# Mutating an antibody against the KhpB N-terminal domain

The target is a bacterial RNA-binding protein KhpB N-terminal domain-containing protein.

Target sequence: MSPKFSIEIEGQTVEEAIKKALKELKASRDKVKIEVVSEEEKGLFGMPGAKPAKVRVSLKKDKENT

Starting antibody Fv, numbered sequentially along each chain: VH: QVQLVQSGAEVKKPGSSVKVSCKASGGTSSSLGTSWVRQAPGQGLEWMGWIDPNVGETNYAQKFQGRVIITADESSNTAYMELNSLKSEDTAVYYCAKYKYFVSSSPSGTVHYIIAIWGQGTMVTVSS VL: DIVLTQTPLSLPVSLGDQASISCRSSQSLLDSDGSNSLHWYLQKPGQSPKLLIYKASNRVSGVPDRFSGSGSGTDFTLKISRVEAEDLGVYFCSQDLDLSRTTFGAGTKLELK

Computed backbone of the complex, before any changes:
Amino acid sequence: MSPKFSIEIEGQTVEEAIKKALKELKASRDKVKIEVVSEEEKGLFGMPGAKPAKVRVSLKKDKENT
Amino acid sequence: QVQLVQSGAEVKKPGSSVKVSCKASGGTSSSLGTSWVRQAPGQGLEWMGWIDPNVGETNYAQKFQGRVIITADESSNTAYMELNSLKSEDTAVYYCAKYKYFVSSSPSGTVHYIIAIWGQGTMVTVSS
Amino acid sequence: DIVLTQTPLSLPVSLGDQASISCRSSQSLLDSDGSNSLHWYLQKPGQSPKLLIYKASNRVSGVPDRFSGSGSGTDFTLKISRVEAEDLGVYFCSQDLDLSRTTFGAGTKLELK
């Protein structure tokens, strides 16, 4: 278990945040675990939203293959 | 919504090669990986391999290792699958497919990438 | 490779029947996050496959609620509570516990009696 390869990244959307995180780690999609910390928020009462999406990305521990 | 358009049907002789293209348009999922899946007439689906555009890494099903080459060109949003040393058993419809992300319903949410967007298929016929 | 065994291979029905399709995996599909990496696709005649159910039991948006998925570990079931004509075709289960080693079941053809 590698405790040091977990980063949090923001983006305008969840997808953008994921893309940025994968690029930052230079990791293949199948080598990471991705969690949504928060989704992007739209503004209240129709106002433009200002809160970005945030994801946490960590390197996976290899699973036993069969 | 992302759409995948594949190159047209091909008729090939045994021992030759085929290269099928898959162009993505629309949507925002251009950074997601591409899988290739084939279906012989009257048969099931057979996963061939995938490419991760972020690092350019490829993984091939063992059955196709050494015969298949999957590539991608980000500038044109096009993925390619080349199958070499064709045999009659390679007669099939070849699909490209892209992943969509899905988030589980926990508070922190886990992202799952699942094949969800399919091209129209490309028939490749291998006959003498 | 993880082998998926679907039963039955052919399922003749009348419209309005309940249908049940089984997918058994040669090894557990339970992922470390507690979800099962088993998905269901429908391929209608002349069409590409379409994703119906992901992670064993989650319906894709727009899929009617007469479709339900269940199961965990090695045994999974897709049920259609009342079959309609648009439901006819071939159903495939798929696993992607390891994305680099995705596999499909052989398919179950849902067809009229």

Nothing here was measured experimentally; all structures and binding effects are computational predictions.

## Round 1

Problem: If VH Tyr101 were mutated to Ala, would binding suffer?

Solution: Yes, predicted binding suffers, so the starting design remains the baseline. The tyrosine rests against target Val14 and Glu15, and with alanine no reliable bound arrangement emerges. A methyl group is probably too small to cover this helix surface.

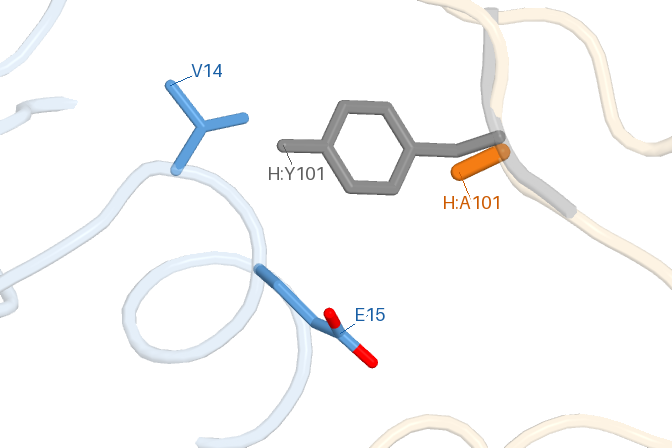
VH Tyr101 to Ala overlaid on the baseline pose, with the old side chain gray, the new one orange, and target Val14 and Glu15 blue. Here and below, any dashes link polar atoms that lie close in one sampled model; the text counts only contacts that most of the models share.

## Round 2

Problem: Sort VH Tyr101 to Asn with VL Asp31 to Tyr: stronger binder, weaker binder, or no change?

Solution: Weaker binder, by prediction, and the pair is dropped. The variant cannot be placed with confidence. Since VL Asp31 has no lasting target contact, losing the VH ring again is the likelier cause.

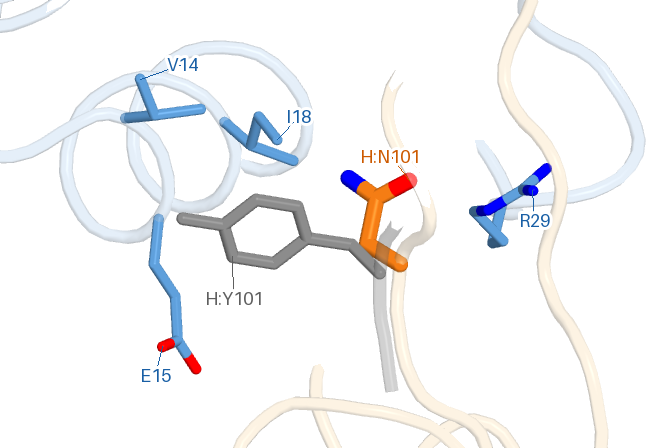
VH Tyr101 to Asn on the baseline pose, near target Val14, Glu15, Ile18 and Arg29.

## Round 3

Problem: After VH Ser30 to Ala, how well does the antibody bind?

Solution: About as well as before, the prediction suggests. Serine only grazes target Lys19, so losing that touch probably costs little. The VH Val111 backbone gains a hydrogen bond to target Arg29, but the baseline stands.

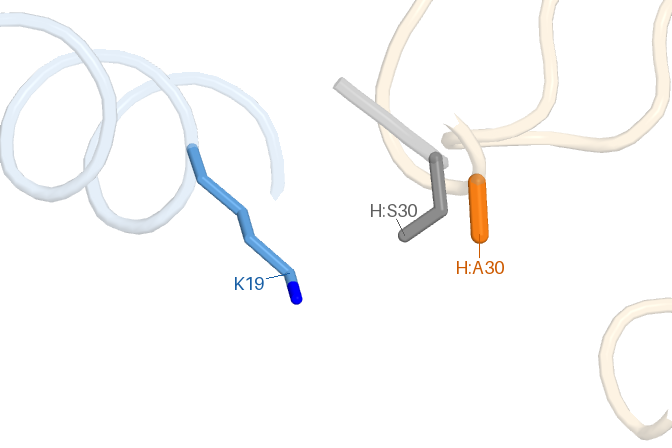
VH Ser30 to Ala beside target Lys19.

## Round 4

Problem: Do VH Glu57 to Asp and VL Ser32 to Arg leave binding intact?

Solution: Yes, computed binding is essentially untouched, and neither is kept. The shorter VH acid loses a salt bridge to target Lys31 but escapes the like charge of target Asp30. The VL arginine meets target Thr66 and hydrogen-bonds to it. Gains and losses may cancel.

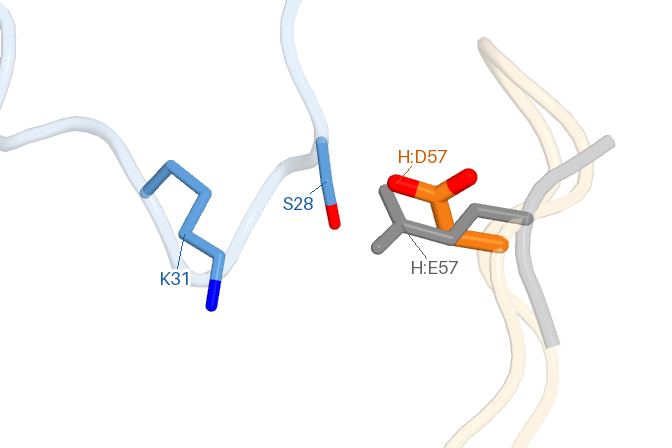
VH Glu57 to Asp near target Ser28 and Lys31.

## Round 5

Problem: Is binding diminished by VH Val55 to Ile, Gly109 to Pro, Thr110 to Ile and Val111 to Thr?

Solution: Yes, predicted binding is diminished, and all are discarded. In the baseline, VH Gly109 and Val111 pair backbone to backbone with target Val36 and Ile34; the variant's placement is uncertain. Proline, lacking an amide hydrogen, may disrupt that pairing, while threonine brings polarity toward target Ile18. Neither cause is isolated.

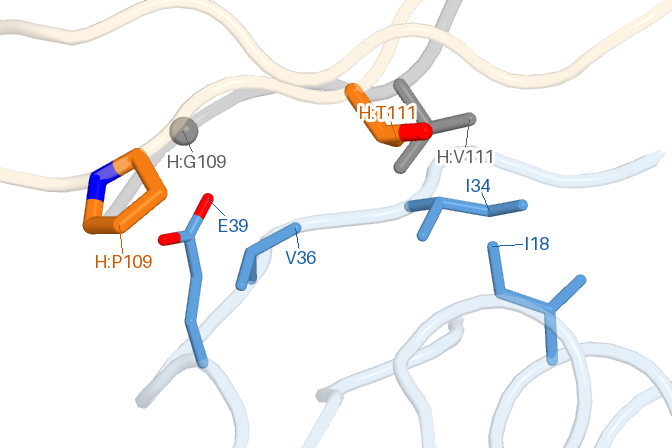
VH Val111 to Thr and Gly109 to Pro near target Ile18, Ile34 and Val36.

## Round 6

Problem: Characterise the effect of VH Ser30 to Ala with VL Asp31 to Glu.

Solution: Neutral: modelled binding is unaltered, as is the baseline. Only a glancing touch on target Lys19 is lost, and neither VL acid engages the target consistently.

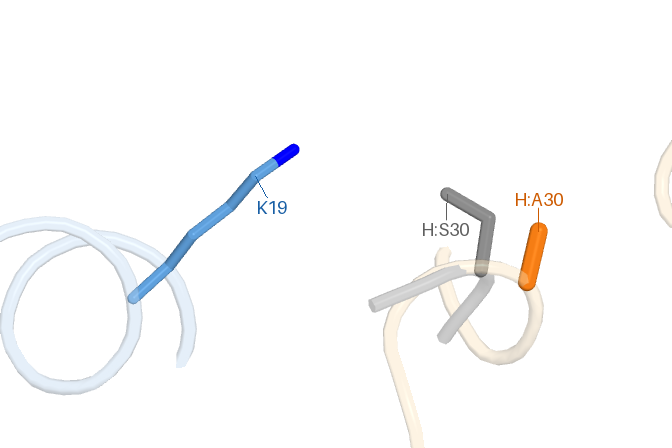
VH Ser30 to Ala with target Lys19.

## Round 7

Problem: If VH Asn54 were mutated to Val, would binding suffer?

Solution: No, predicted binding improves greatly, making this the new baseline. Asparagine lies against target Leu22, whereas valine also reaches Lys19 and Lys23 on the same helix. Leucine and the hydrocarbon stems of lysines offer a greasy patch that plausibly prefers valine to a polar amide. Nearby, VH Asp52 gains a salt bridge with target Arg29.

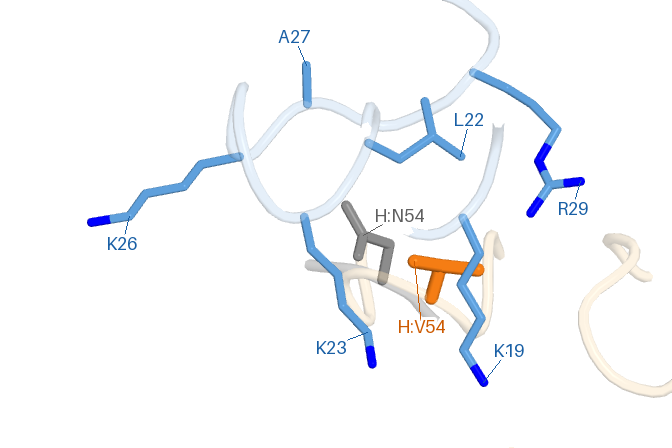
VH Asn54 to Val among target Lys19, Leu22, Lys23 and Arg29.

## Round 8

Problem: Sort VH Gly109 to Lys with Thr110 to Ile: stronger binder, weaker binder, or no change?

Solution: Stronger binder, as computed, and both join the baseline. Lysine keeps the backbone hydrogen bond to target Val36 and adds packing there. Isoleucine settles against target Lys33 and Glu35, where threonine only skims the strand. Fuller coverage of the strand probably helps, though each mutation's share is unknown.

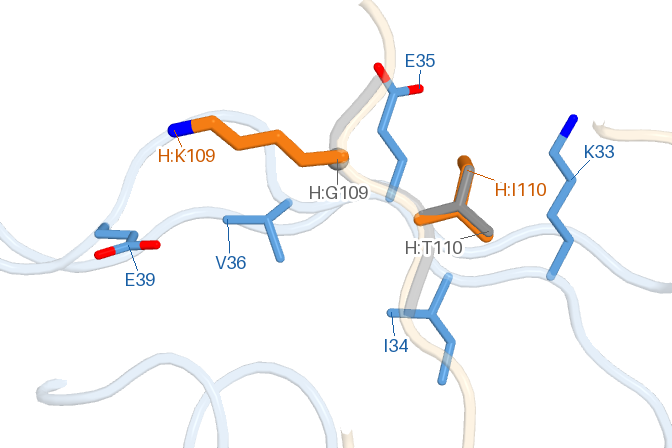
VH Gly109 to Lys and Thr110 to Ile along target Lys33, Ile34, Glu35 and Val36.

## Round 9

Problem: After VH Trp50 to His, Asp52 to Leu, Glu57 to Asn and Lys109 to Ile, how well does the antibody bind?

Solution: Far less well, by prediction, so the baseline stays. No dependable pose is found. Removing both acids forfeits salt bridges to target Arg29 and Lys31, and histidine offers less surface to target Arg29 and Asp30. Together these likely loosen the grip on this loop.

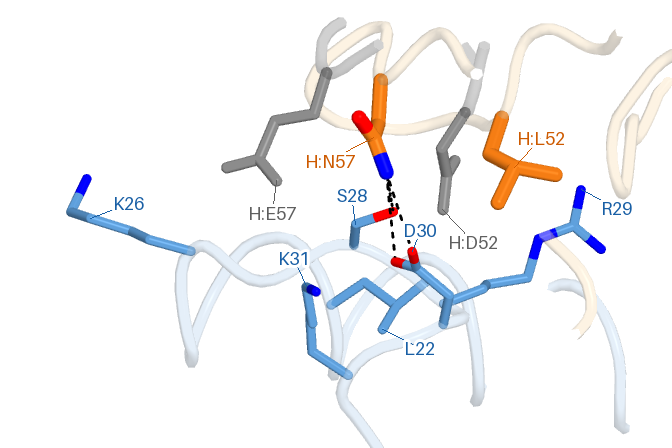
VH Asp52 to Leu and Glu57 to Asn near target Ser28, Arg29, Asp30 and Lys31.

## Round 10

Problem: Do VH Asp52 to Asn and Val111 to Thr leave binding intact?

Solution: No, they severely impair predicted binding and are rejected. Both roughly preserve shape, yet the pose becomes uncertain. Asparagine lacks the charge that pairs with target Arg29, and threonine puts a hydroxyl near target Ile18 and Ile34. Either change in chemistry could be responsible.

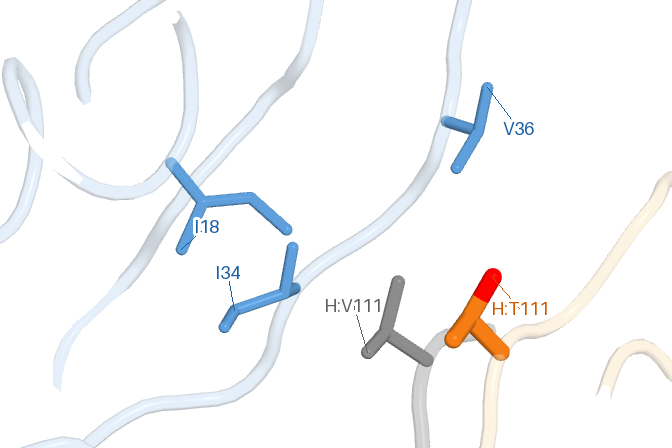
VH Val111 to Thr on the baseline pose, near target Ile18, Ile34 and Val36.

## Round 11

Problem: Is binding diminished in the VH Gly33 to Ala variant?

Solution: No, modelled binding is about the same, and the baseline keeps glycine. The added methyl turns a faint touch on target Arg29 into packing, apparently too little to matter alone.

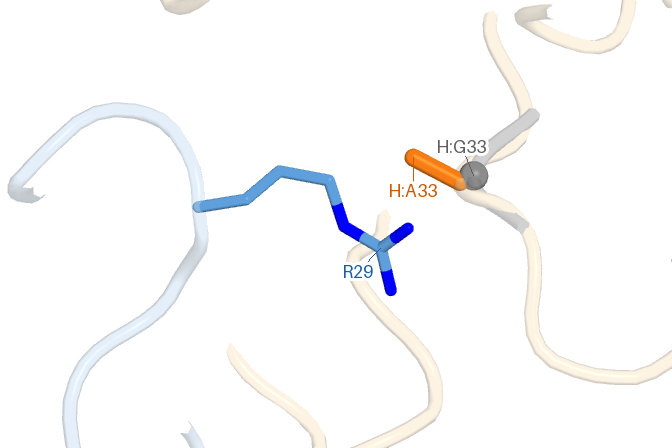
VH Gly33 to Ala beside target Arg29.

## Round 12

Problem: Characterise the effect of VH Ser29 to Ala, Gly33 to Ile, Asp52 to Asn and Ile110 to Leu.

Solution: Strongly unfavourable: predicted binding suffers badly, and none is retained. The complex is too uncertain to show new contacts. Asparagine again removes the charge facing target Arg29, and a bulky isoleucine at VH position 33 may crowd that same arginine.

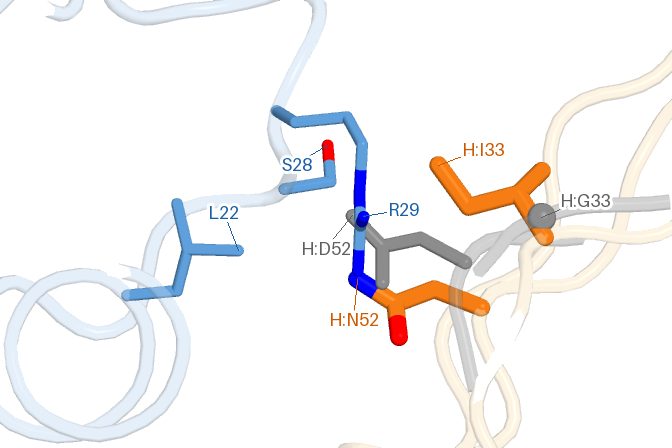
VH Asp52 to Asn and Gly33 to Ile on the baseline pose, near target Leu22, Ser28 and Arg29.

## Round 13

Problem: If VH Val111 were mutated to Lys, would binding suffer?

Solution: Yes, computed binding suffers greatly, so valine stays. Lysine preserves the backbone bond and packing with target Ile34 but trades target Ile18 for Val36. VH Val103 and Tyr113 also lose their packing on the target strand. A long, charged side chain seems ill suited to this hydrophobic site, even with backbone pairing intact.

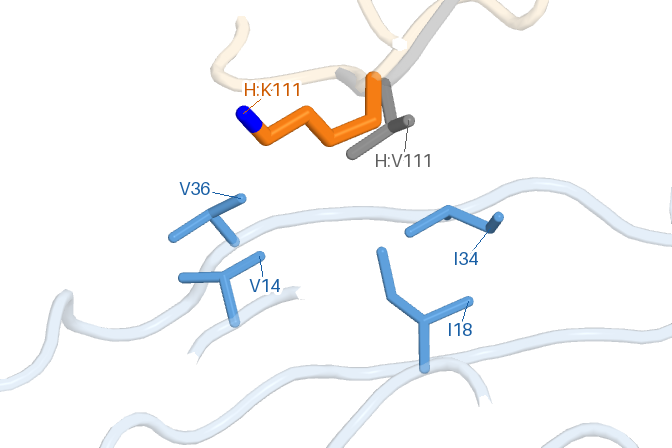
VH Val111 to Lys among target Val14, Ile18, Ile34 and Val36.

## Round 14

Problem: Sort VH Gly33 to Ala, Ser108 to Arg and Tyr113 to Phe, plus VL Ser100 to Pro: stronger binder, weaker binder, or no change?

Solution: Stronger binder, as predicted, and all enter the baseline. Phenylalanine keeps tyrosine's contacts with target Arg29 and Ile34 and adds Ile18, perhaps fitting better without the hydroxyl. Alanine, arginine and proline turn light touches into packing against target Arg29, Glu35 and Asp30, respectively. Alanine alone is neutral in round 11, so the gain probably needs at least one of the others.

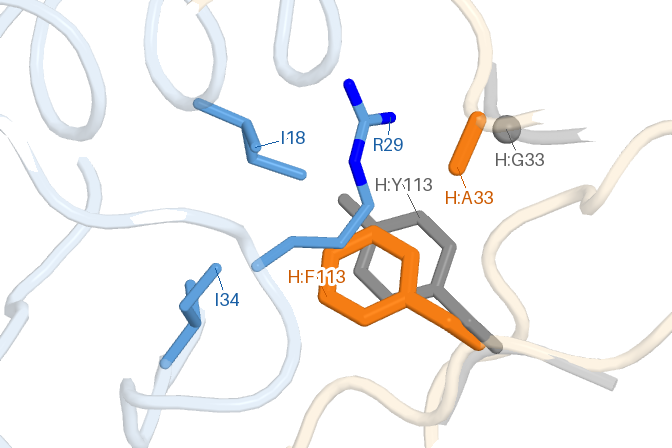
VH Tyr113 to Phe and Gly33 to Ala near target Ile18, Arg29 and Ile34.

## Round 15

Problem: After VH Trp50 to Gln and Tyr101 to Ile, how well does the antibody bind?

Solution: Less well, the prediction says, so both rings stay. Glutamine hydrogen-bonds to target Arg29 but gives up tryptophan's packing there and on target Asp30. Isoleucine holds target Glu15 and Ile18 but misses Val14. The lost aromatic surface may outweigh the new polar contacts.

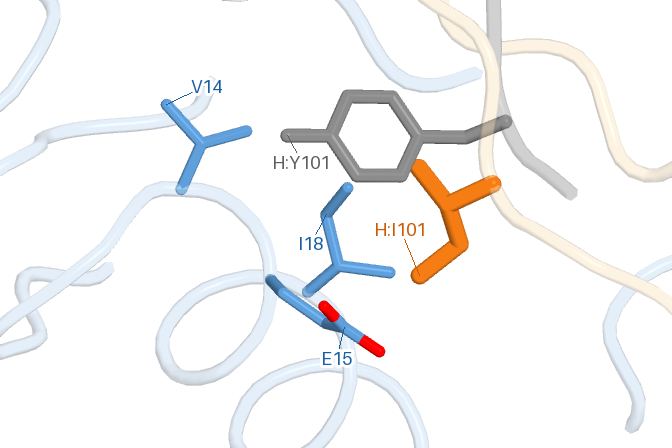
VH Tyr101 to Ile beside target Val14, Glu15 and Ile18.

## Round 16

Problem: Do VH Leu32 to Arg, Asp52 to Arg and Phe113 to Tyr, with VL Leu99 to Arg, leave binding intact?

Solution: No, they sharply impair modelled binding, and the baseline holds. No trustworthy pose remains. Arginine at VH position 52 would replace a salt bridge with repulsion from target Arg29, a plausible cause, though the other mutations may contribute.

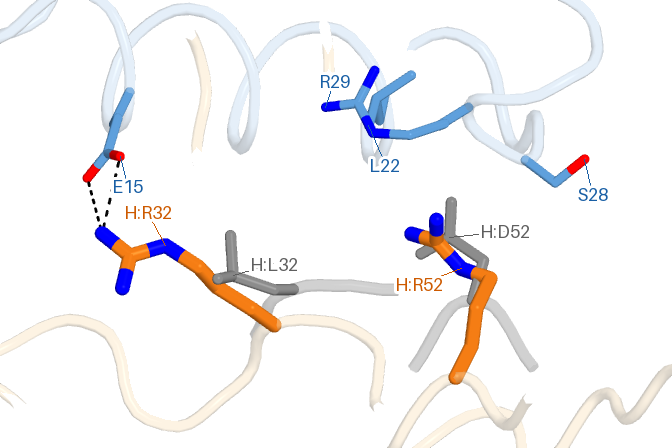
VH Asp52 to Arg and Leu32 to Arg near target Glu15, Leu22, Ser28 and Arg29.

## Round 17

Problem: Is binding diminished in the VH Glu57 to Asp variant?

Solution: No, predicted binding holds steady, and glutamate stays. Here the shorter acid retains both the hydrogen bond to target Ser28 and the salt bridge to target Lys31, suggesting that either length serves.

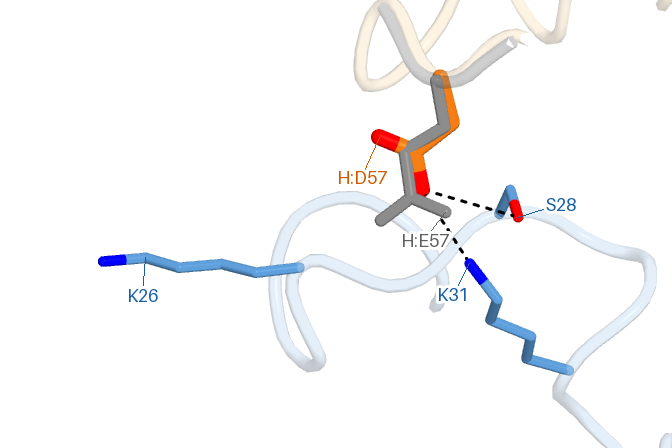
VH Glu57 to Asp near target Lys26, Ser28 and Lys31.

## Round 18

Problem: Characterise the effect of VH Ser31 to Ile with Asp52 to Phe.

Solution: Strongly unfavourable: computed binding falls steeply, and both are dropped. Isoleucine still meets target Lys19, and phenylalanine lies against target Leu22, Ser28 and Arg29. However, both positions lose their hydrogen bonds to that arginine, and the salt bridge disappears. Nonpolar bulk seems a poor substitute.

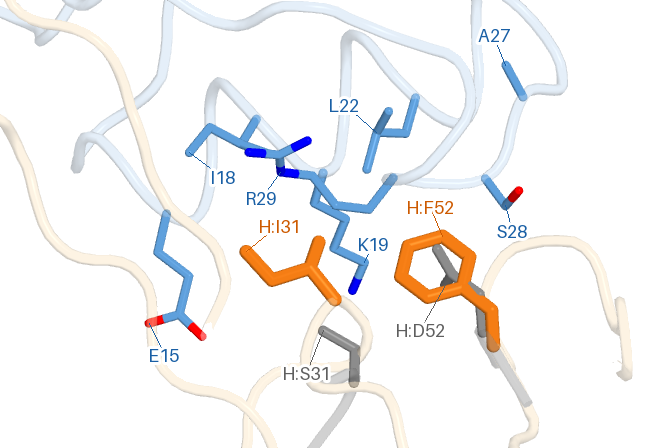
VH Asp52 to Phe and Ser31 to Ile near target Lys19, Leu22, Ser28 and Arg29.

## What this target wants

The best design is the round 14 baseline, predicted to bind far better than the start, with a confidently modelled interface. It carries VH Gly33 to Ala, Asn54 to Val, Ser108 to Arg, Gly109 to Lys, Thr110 to Ile and Tyr113 to Phe, plus VL Ser100 to Pro.

Final sequence: VH: QVQLVQSGAEVKKPGSSVKVSCKASGGTSSSLATSWVRQAPGQGLEWMGWIDPVVGETNYAQKFQGRVIITADESSNTAYMELNSLKSEDTAVYYCAKYKYFVSSSPRKIVHFIIAIWGQGTMVTVSS VL: DIVLTQTPLSLPVSLGDQASISCRSSQSLLDSDGSNSLHWYLQKPGQSPKLLIYKASNRVSGVPDRFSGSGSGTDFTLKISRVEAEDLGVYFCSQDLDLPRTTFGAGTKLELK

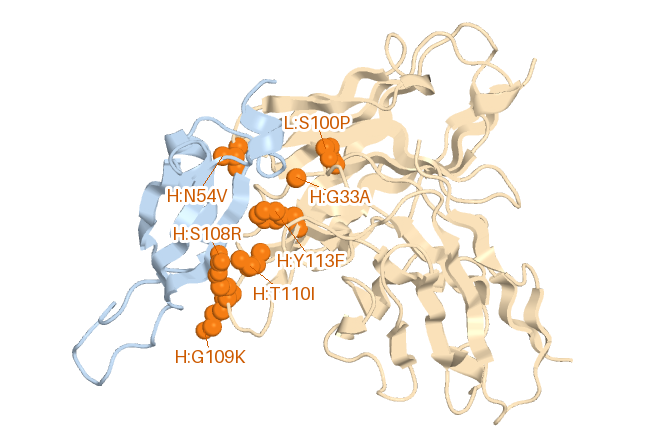
The final complex, with the target pale blue, the antibody pale orange and mutated side chains as orange spheres.

The predictions favor nonpolar cover for the target helix and neighbouring strand. Valine at VH 54, against target Lys19, Leu22 and Lys23, is the clearest single gain. Aromatic rings suit VH 101 and 113, and compact valine suits VH 111. The backbones of VH 109 and 111 pair with target Val36 and Ile34, and larger side chains at VH 108 to 110 accompany further predicted gains.

At the target loop, they favor aspartate at VH 52 facing target Arg29, either acid at VH 57 near target Lys31, and packing around target Asp30 from VH Trp50 and VL Leu99 and Pro100.

They disfavor shrinking VH Tyr101, putting lysine or possibly threonine at VH 111, and replacing VH Asp52. That aspartate is never mutated alone, but every variant lacking it is predicted to bind far worse.